Nanobody substitutions at a helical face of the NrdR ATP-cone domain

The surface covered by this binder is a mostly helical face of the ATP-cone domain of NrdR, a transcriptional repressor from Crocosphaera subtropica. Tyrosines and aliphatic side chains lie there among acidic, basic and amide groups. The binder is a nanobody of 116 residues that reaches this face with all three of its binding loops, CDR1, CDR2 and CDR3.

Target sequence: ITVIKHDGKKESFDASKLLRGMVRACEKTGISHQRLETIVDDIEAYLQQRPQREVTTHEIGQLVLKYLREENEVAYIRFASVYGRFKGIKD

Starting nanobody: QLQLVESGGGLVQAGGSMRLSCAASGSVEIFKMGWHRQAPGKQRELVAAIFADRINYDDSVKGRFTISRDNTKNTVYLQMNSLKVEDTAVYYCARRFVRLPGQRYWGQGTQVTVSS

Backbone model:
């Protein structure tokens, strides 16, 4: 799975990198580290089942938001406010 | 709280068609969605499942049933063609994480009755 960053550069999908970014973004929201790990695992599984092997950082952010909306509203709002204000922001 | 509401069931003659809908209060795109059915006195069994671009069917319904989804409406469908009396059951919609064991959400079910 290849990630296309906002500047057009490509890198391999890294679940640990995504998890670290989510942990930082979701600090003091009450969502557990274990729950964030589950979300990252399911995002990876979802991307692996698609015929497309490329994904943008924007698409990953949208996936994160979809999971967080159902898990923790404070975490969703914090992630969405940073993400939605600065489209194409690095993970 | 996630809610799954099935609709579209009823009475239909053998050979007929029927479309079931499952309206979800959350995303259907990023989870494994499935239709299960339970005939009287029998165990609940998987009929069809969809996750990302992968679809699986029970052998008894292949070629007759089609699962699909509309991500903008958070709705999953089961199109049932060439219905048989043995398809009579309560049909349940389910949603789960792919890799998390144990957390599966069920709807209340919709009755499908196929008469000869």
């Amino acid at each position: 799975i290849t990630v296309i960053k906002h500047d057009g550069k490509k890198e391999s999908f890294d679940a640990s990198k995504l998890l670290r970014g989510m942990v930082r973004a979701c600090e003091k929201t009450g969502i557990s580290h274990q729950r964030l790990e589950t979300i990252v695992d399911d995002i990876e599984a979802y991307l692996q089942q698609r015929p497309q092997r490329e994904v943008t950082t924007h698409e990953i952010g949208q996936l994160v938001l979809k999971y967080l909306r159902e898990e923790n509203e404070v975490a969703y709002i914090r992630f969405a406010s940073v993400y939605g204000r600065f489209k194409g922001i690095k993970d | 709280q996630l809610q799954l509401v099935e609709s579209g069931g009823g009475l239909v003659q053998a050979g007929g068609s029927m479309r079931l809908s499952c309206a979800a209060s959350g995303s259907v795109e990023i989870f494994k969605m499935g239709w299960h059915r339970q005939a009287p006195g029998k165990q609940r069994e998987l009929v069809a499942a969809i996750f990302a671009d992968r679809i699986n069917y029970d052998d008894s319904v292949k070629g007759r049933f089609t699962i699909s989804r509309d991500n903008t409406k958070n709705t999953v469908y089961l199109q049932m063609n060439s219905l048989k009396v043995e398809d009579t059951a309560v049909y349940y919609c389910a949603r789960r994480f792919v890799r998390l064991p144990g957390q599966r959400y069920w709807g209340q079910g919709t009755q499908v009755t196929v008469s000869s």

Residues are numbered sequentially along each chain, without an antibody numbering scheme. All structures and outcomes described here are computed predictions rather than measurements.

In the starting design, CDR1 lies against target Tyr46, Lys66, Tyr67 and Glu70, while CDR2 covers target Ala45, Tyr46, Gln49 and Pro51. CDR3 follows the target helix around Thr38 and Asp42 and also reaches Tyr67 and Glu70. Each step makes one substitution in the incumbent, meaning the best design so far, and is judged against it.

Step 1 changes Asp53 to Ala in CDR2, where the aspartate rests against Pro51 in a target loop. Relative to the incumbent, the substitution is predicted to make the nanobody a better binder. Ala53 only grazes target Gln49 and Pro51, and neighbouring binder Arg54 loses its hydrogen bond and packing with Gln49. The contacts therefore do not explain the gain, although removing a carboxylate with no charged partner may lower the cost of shedding water. Ala53 is carried forward.

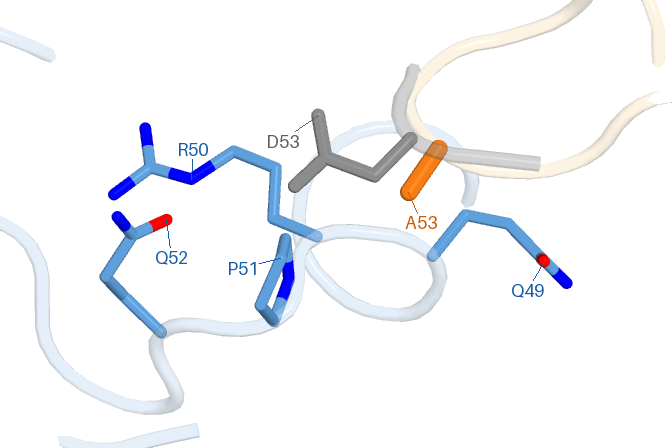
Asp53 to Ala, with the old side chain in gray, the new one in orange, and target Gln49, Arg50, Pro51 and Gln52 in blue. Each close-up shows one of several predicted models, with close polar atoms joined by dashes; the description keeps to bonds found in a majority of the models.

Step 2 changes Glu29 to Trp in CDR1. The glutamate forms a salt bridge with target Lys66 and lies against target Tyr46, to which it also hydrogen-bonds. Predicted binding by this variant trails far behind that of the incumbent. No reliable bound arrangement emerges, so there are no new contacts to inspect. A bulky neutral indole cannot supply the charge pairing and may also be hard to accommodate. Glu29 stays.

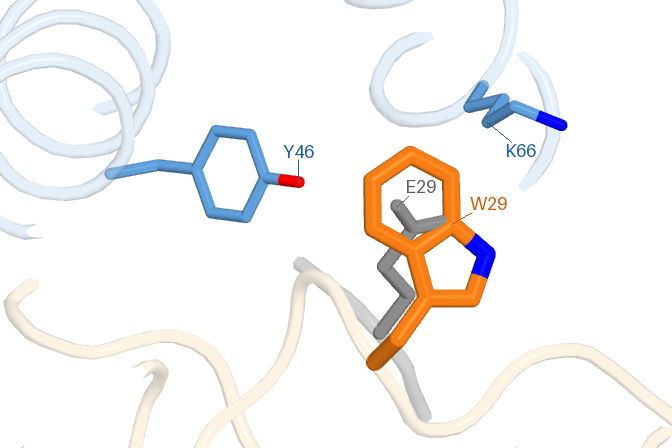
Glu29 to Trp, shown with target Tyr46 and Lys66.

Step 3 changes Ile30 to His, also in CDR1. The isoleucine nestles against target Tyr46, Lys66 and Tyr67, and a backbone hydrogen bond links it to Tyr67. The substitution is expected to lower affinity sharply, and it is dropped. The variant cannot be placed on the target with confidence. Tyrosine rings and the hydrocarbon stem of a lysine make a largely nonpolar setting, which probably suits a polar imidazole poorly.

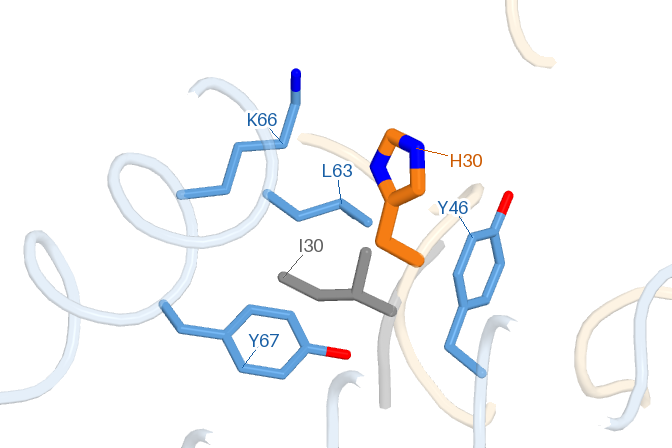
Ile30 to His, shown with target Tyr46, Leu63, Lys66 and Tyr67.

Step 4 changes Phe97 to His in CDR3, where the phenyl ring touches target Thr38, Asp42 and Tyr67. In this variant, the modelled association with the target is about as strong as in the incumbent. His97 keeps those packing partners and adds hydrogen bonds to target Arg35 and Asp42, while binder Ile30 loses touch with target Tyr46. A flat ring seems to preserve the fit, and the new bonds may do little more than repay the cost of taking polar groups out of water. The incumbent keeps Phe97.

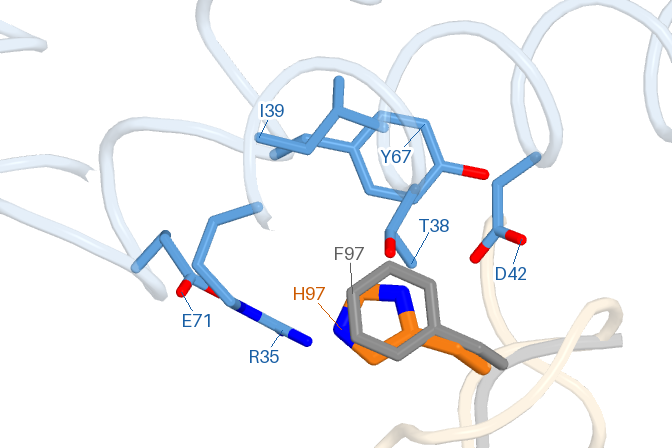
Phe97 to His among target Arg35, Thr38, Ile39, Asp42, Tyr67 and Glu71.

Step 5 changes Phe97 to Lys, again replacing the ring that lies against target Thr38, Asp42 and Tyr67. Compared with the incumbent, this makes the nanobody a poorer binder in the prediction, and the substitution is set aside. Its position on the target is uncertain. Although target Asp42 offers an opposite charge nearby, a flexible, charged chain is probably an inadequate replacement for the ring's packing surface.

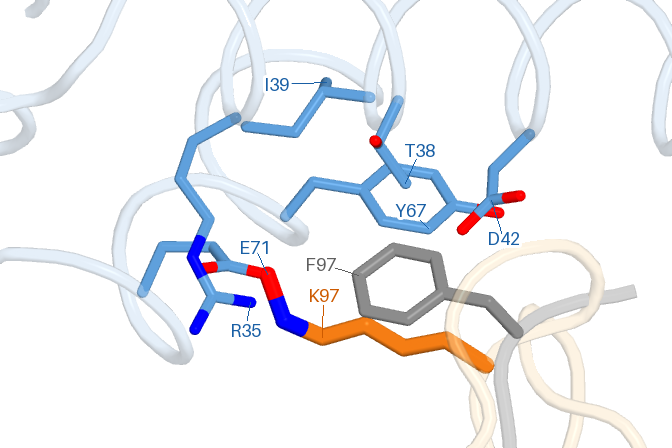
Phe97 to Lys among target Arg35, Thr38, Ile39, Asp42, Tyr67 and Glu71.

Step 6 changes Ile30 to Met, at the CDR1 position that contacts target Tyr46, Lys66 and Tyr67. Computed binding falls short of the incumbent's, and the modelled complex is too uncertain to yield contacts. Methionine is nonpolar, so hydrophobicity alone appears insufficient. Taken with the histidine result, this suggests that the site prefers the compact, branched shape of isoleucine, which is retained.

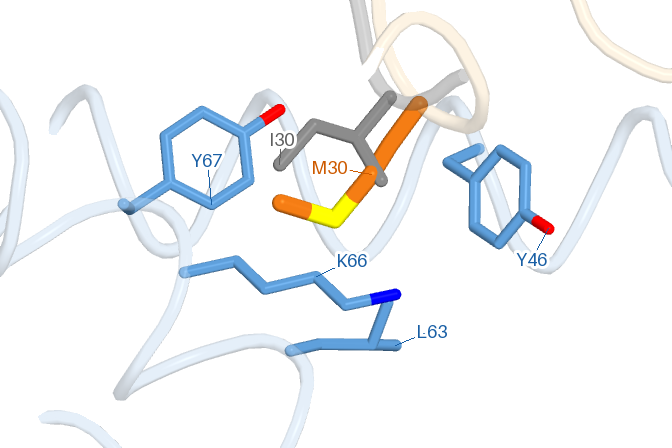
Ile30 to Met beside target Tyr46, Leu63, Lys66 and Tyr67.

Step 7 changes Phe31 to Tyr in CDR1. In the incumbent, the phenylalanine leans on target Tyr67. The substitution is expected to raise affinity greatly. Tyr31 lies against both Tyr67 and Glu70 of the target, and the contacts of CDR3 shift as well. Binder Phe97 gains packing with target Ile39 and Glu71, and binder Val98 with target Asp42. Meanwhile binder Ile30 parts from target Tyr46, and binder Arg99 loses its contact with target Ala45 and its hydrogen bond to Gln48.

No hydrogen bond is assigned to the new hydroxyl. It may make the ring a better neighbour for the polar surface around Glu70 and help the loops settle differently, so the gain need not be entirely local. Tyr31 joins Ala53 in the incumbent.

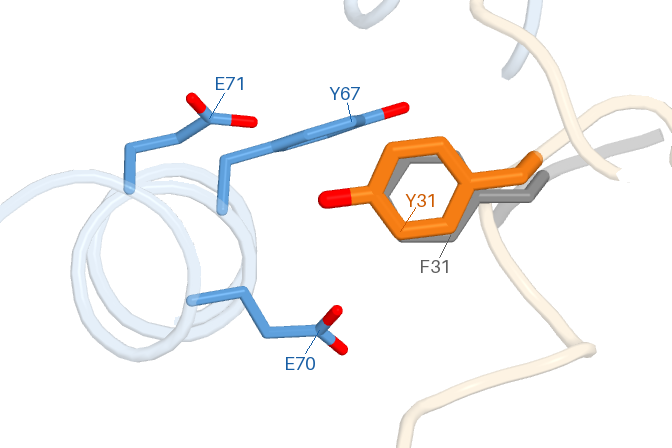
Phe31 to Tyr beside target Tyr67, Glu70 and Glu71.

Step 8 changes Tyr31 to Ala, replacing the ring that meets target Tyr67 and Glu70 with a methyl group. In this variant, the predicted hold on the target is far weaker than in the incumbent. No dependable binding geometry is found. Alanine is probably too short to reach the surface that either aromatic residue covers, and Tyr31 stays.

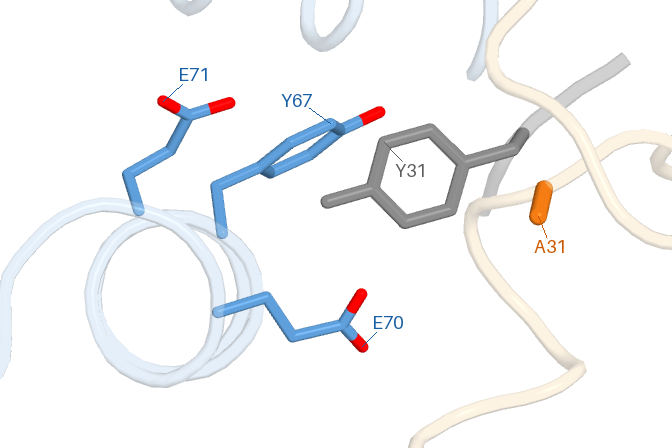
Tyr31 to Ala beside target Tyr67, Glu70 and Glu71.

Step 9 changes Arg99 to Ser in CDR3. The arginine rests against target Asp41 and makes a backbone hydrogen bond to target Asp42. Relative to the incumbent, the substitution yields a better predicted binder. Ser99 keeps the backbone bond and adds a side-chain hydrogen bond to Asp42, while the Asp41 contact disappears and binder Phe97 loses touch with target Ile39. A short hydroxyl side chain seems well placed to join the backbone in holding the carboxylate, whereas the long arginine forms no salt bridge despite its acidic neighbours. Ser99 is carried forward.

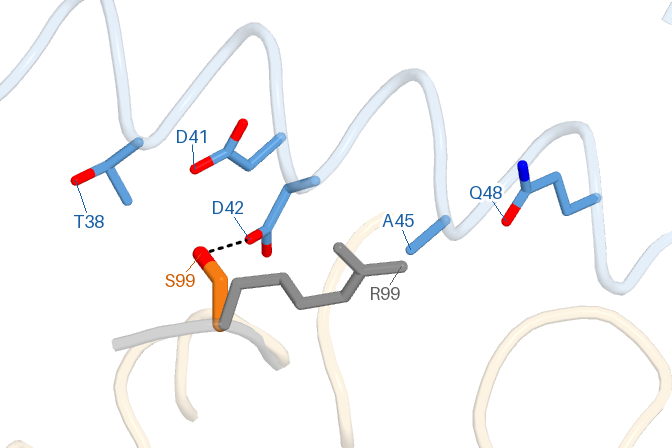
Arg99 to Ser, shown with target Thr38, Asp41, Asp42, Ala45 and Gln48.

Step 10 changes Glu29 to Asp, shortening the CDR1 side chain that hydrogen-bonds to target Tyr46 and pairs with target Lys66. Modelled binding resembles that of the incumbent. Asp29 keeps the salt bridge but lacks the bond to Tyr46, and binder Ser27 gains a hydrogen bond to target Glu70. Considered alongside tryptophan, this suggests that the negative charge matters more than exact reach, though the new serine bond may offset a loss. Glu29 remains in place.

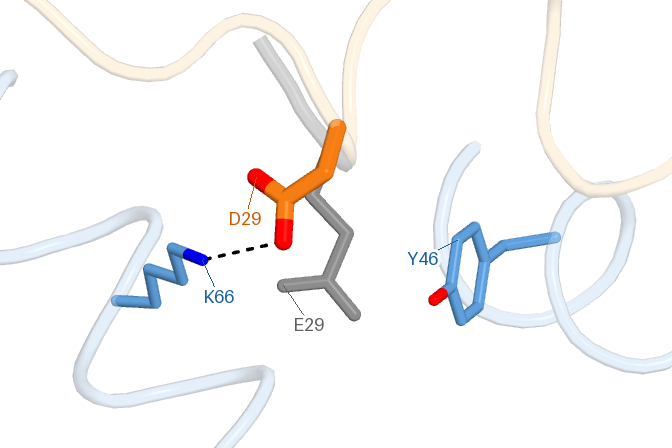
Glu29 to Asp, shown with target Tyr46 and Lys66.

Step 11 changes Val98 to Tyr in CDR3. The valine touches target Asp42 and hydrogen-bonds to it through the backbone. The substitution is expected to leave affinity about where it is. Tyr98 preserves the backbone bond, trades packing at Asp42 for packing at target Ala45 and Gln49, and hydrogen-bonds to Gln49. The similar showing of such different side chains suggests that their shared backbone interaction is the main contribution here. Val98 is retained.

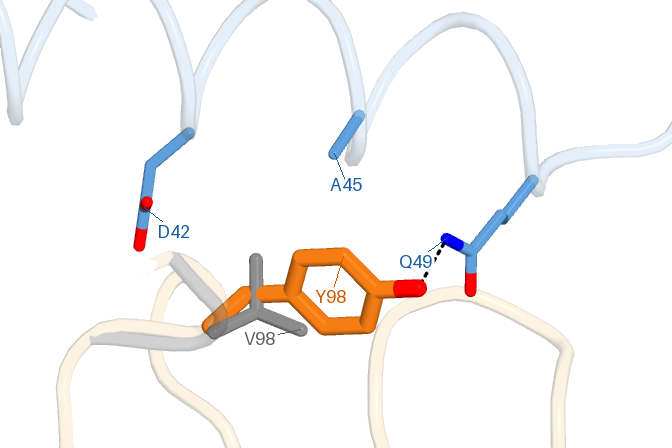
Val98 to Tyr near target Asp42, Ala45 and Gln49.

Step 12 changes Tyr31 to Arg, at the CDR1 position whose ring lies on target Tyr67 and Glu70. In this variant, the computed interaction is weaker than in the incumbent. Arg31 forms salt bridges with target Glu70 and Glu71 but gives up the packing against Tyr67. Charge pairs at a protein surface compete with water, and here they apparently do not make up for the aromatic contact. The incumbent keeps Tyr31.

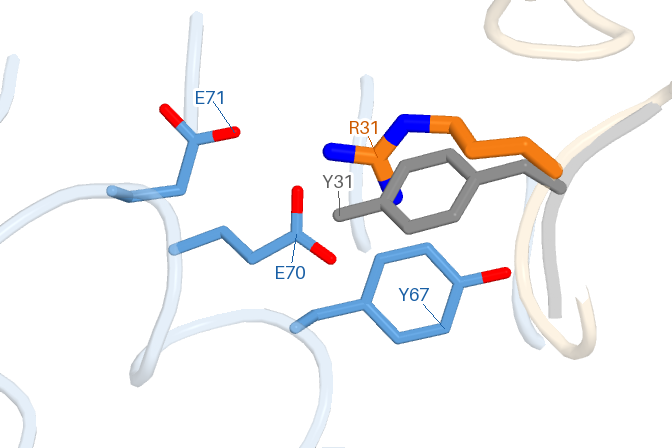
Tyr31 to Arg beside target Tyr67, Glu70 and Glu71.

Step 13 changes Phe97 to Gln. In the current incumbent, this CDR3 ring contacts target Arg35, Thr38, Asp42, Tyr67 and Glu71. The substitution is predicted to make the nanobody a much poorer binder and is not kept. Gln97 hydrogen-bonds to Arg35 and Asp42, but the ring's packing is gone, and binder Val98 loses its backbone bond to Asp42. Histidine, tested in an earlier incumbent, bonds to the same partners while still packing and holds level. The comparison points to the flat ring as the important feature, perhaps partly because it positions the adjacent backbone.

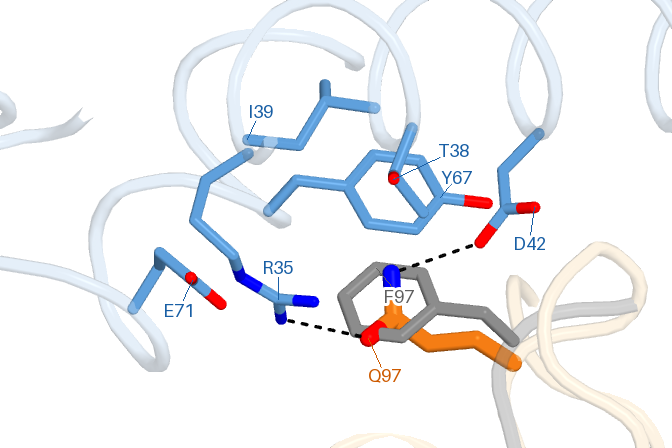
Phe97 to Gln among target Arg35, Thr38, Ile39, Asp42, Tyr67 and Glu71.

Step 14 changes Ala52 to Val in CDR2, where the alanine sits against target Tyr46 and Gln49. Predicted binding falls far below that of the incumbent. Val52 touches the same residues, and binder Ile30 regains contact with Tyr46. However, the salt bridge from binder Glu29 to target Lys66 is lost, as is the packing of binder Val98 and Leu100 against target Asp42 and Thr38, respectively. The branched side chain may act as a wedge in a tight space, displacing the other loops. Ala52 stays.

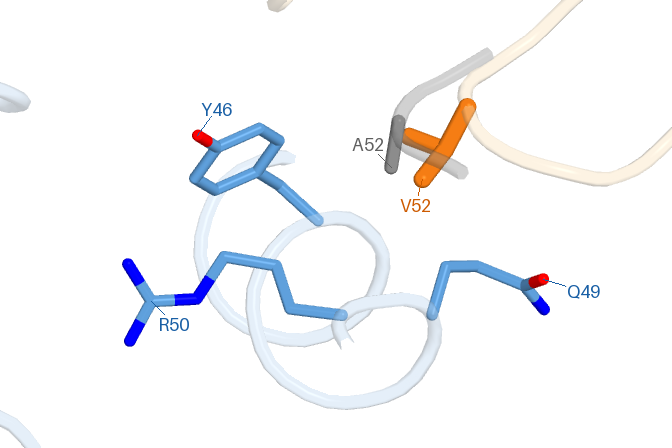
Ala52 to Val near target Tyr46, Gln49 and Arg50.

Step 15 changes Ser99 to Phe in CDR3. The serine hydrogen-bonds to target Asp42 through both backbone and side chain. The substitution is expected to lower affinity by a large margin. Phe99 keeps the backbone bond and lies across target Asp41, Asp42 and Ala45, and binder Phe97 regains contact with target Ile39, but the hydroxyl's bond is gone. The ring probably screens acidic groups from water without offering them a polar partner. Ser99 is retained.

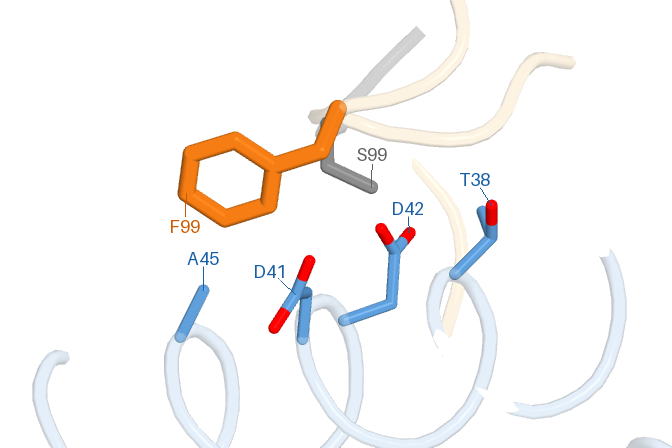
Ser99 to Phe, shown with target Thr38, Asp41, Asp42 and Ala45.

Step 16 changes Gln103 to Asp in CDR3, where the glutamine only brushes target Arg35. In this variant, modelled binding is about as strong as in the incumbent. Asp103 forms a salt bridge with Arg35, but the pair lies at the edge of the interface, where it probably gains little over leaving both charges in water. Gln103 remains.

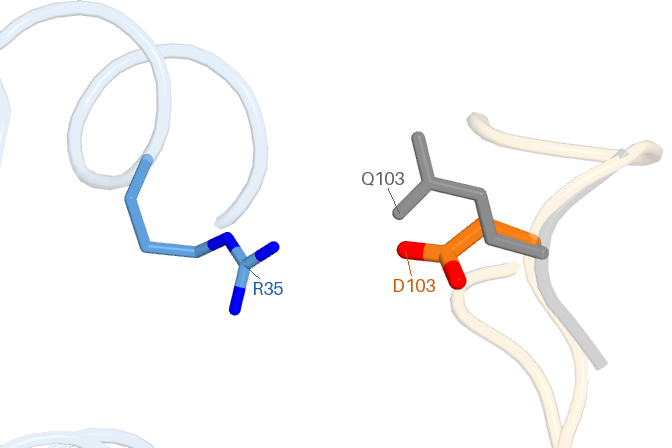
Gln103 to Asp near target Arg35.

The best design overall is the incumbent established at step 9, which carries Asp53 to Ala, Phe31 to Tyr and Arg99 to Ser. It ranks far above the starting nanobody in predicted binding, and its interface is modelled with confidence.

Final nanobody: QLQLVESGGGLVQAGGSMRLSCAASGSVEIYKMGWHRQAPGKQRELVAAIFAARINYDDSVKGRFTISRDNTKNTVYLQMNSLKVEDTAVYYCARRFVSLPGQRYWGQGTQVTVSS

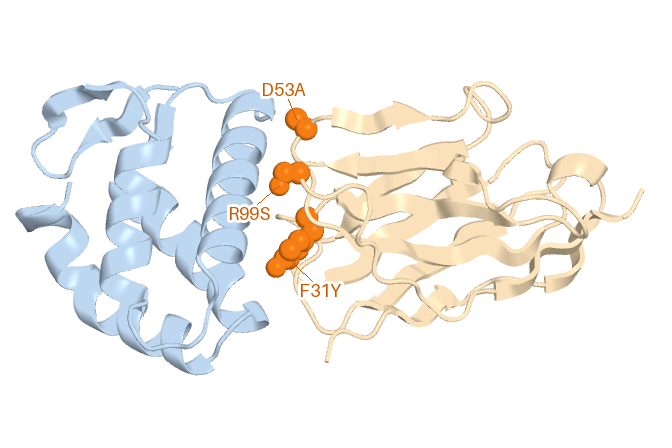
The whole final complex, with the target in pale blue, the binder in pale orange and the side chains that differ from the start as orange spheres.

The predictions favor a binder that packs closely around target Tyr67 through its positions 30, 31 and 97. Position 30 does best with branched, nonpolar isoleucine. Position 31 prefers tyrosine, well ahead of phenylalanine or alanine and also ahead of arginine. Position 97 calls for a flat ring, either phenylalanine or histidine, rather than a flexible polar or charged chain.

Around that core, the predictions favor an acidic residue at binder position 29 facing target Lys66, and a CDR3 backbone that hydrogen-bonds to target Asp42 at positions 98 and 99, helped by a small hydroxyl side chain at 99. In CDR2, alanine is preferred to valine at 52 and to aspartate at 53. Binder positions 98 and 103 show some latitude, although only one alternative is tested at each. The substitutions to avoid are those that add bulk at 52, place a large aromatic ring at 29 or 99, or exchange ring packing at 31 or 97 for salt bridges or hydrogen bonds.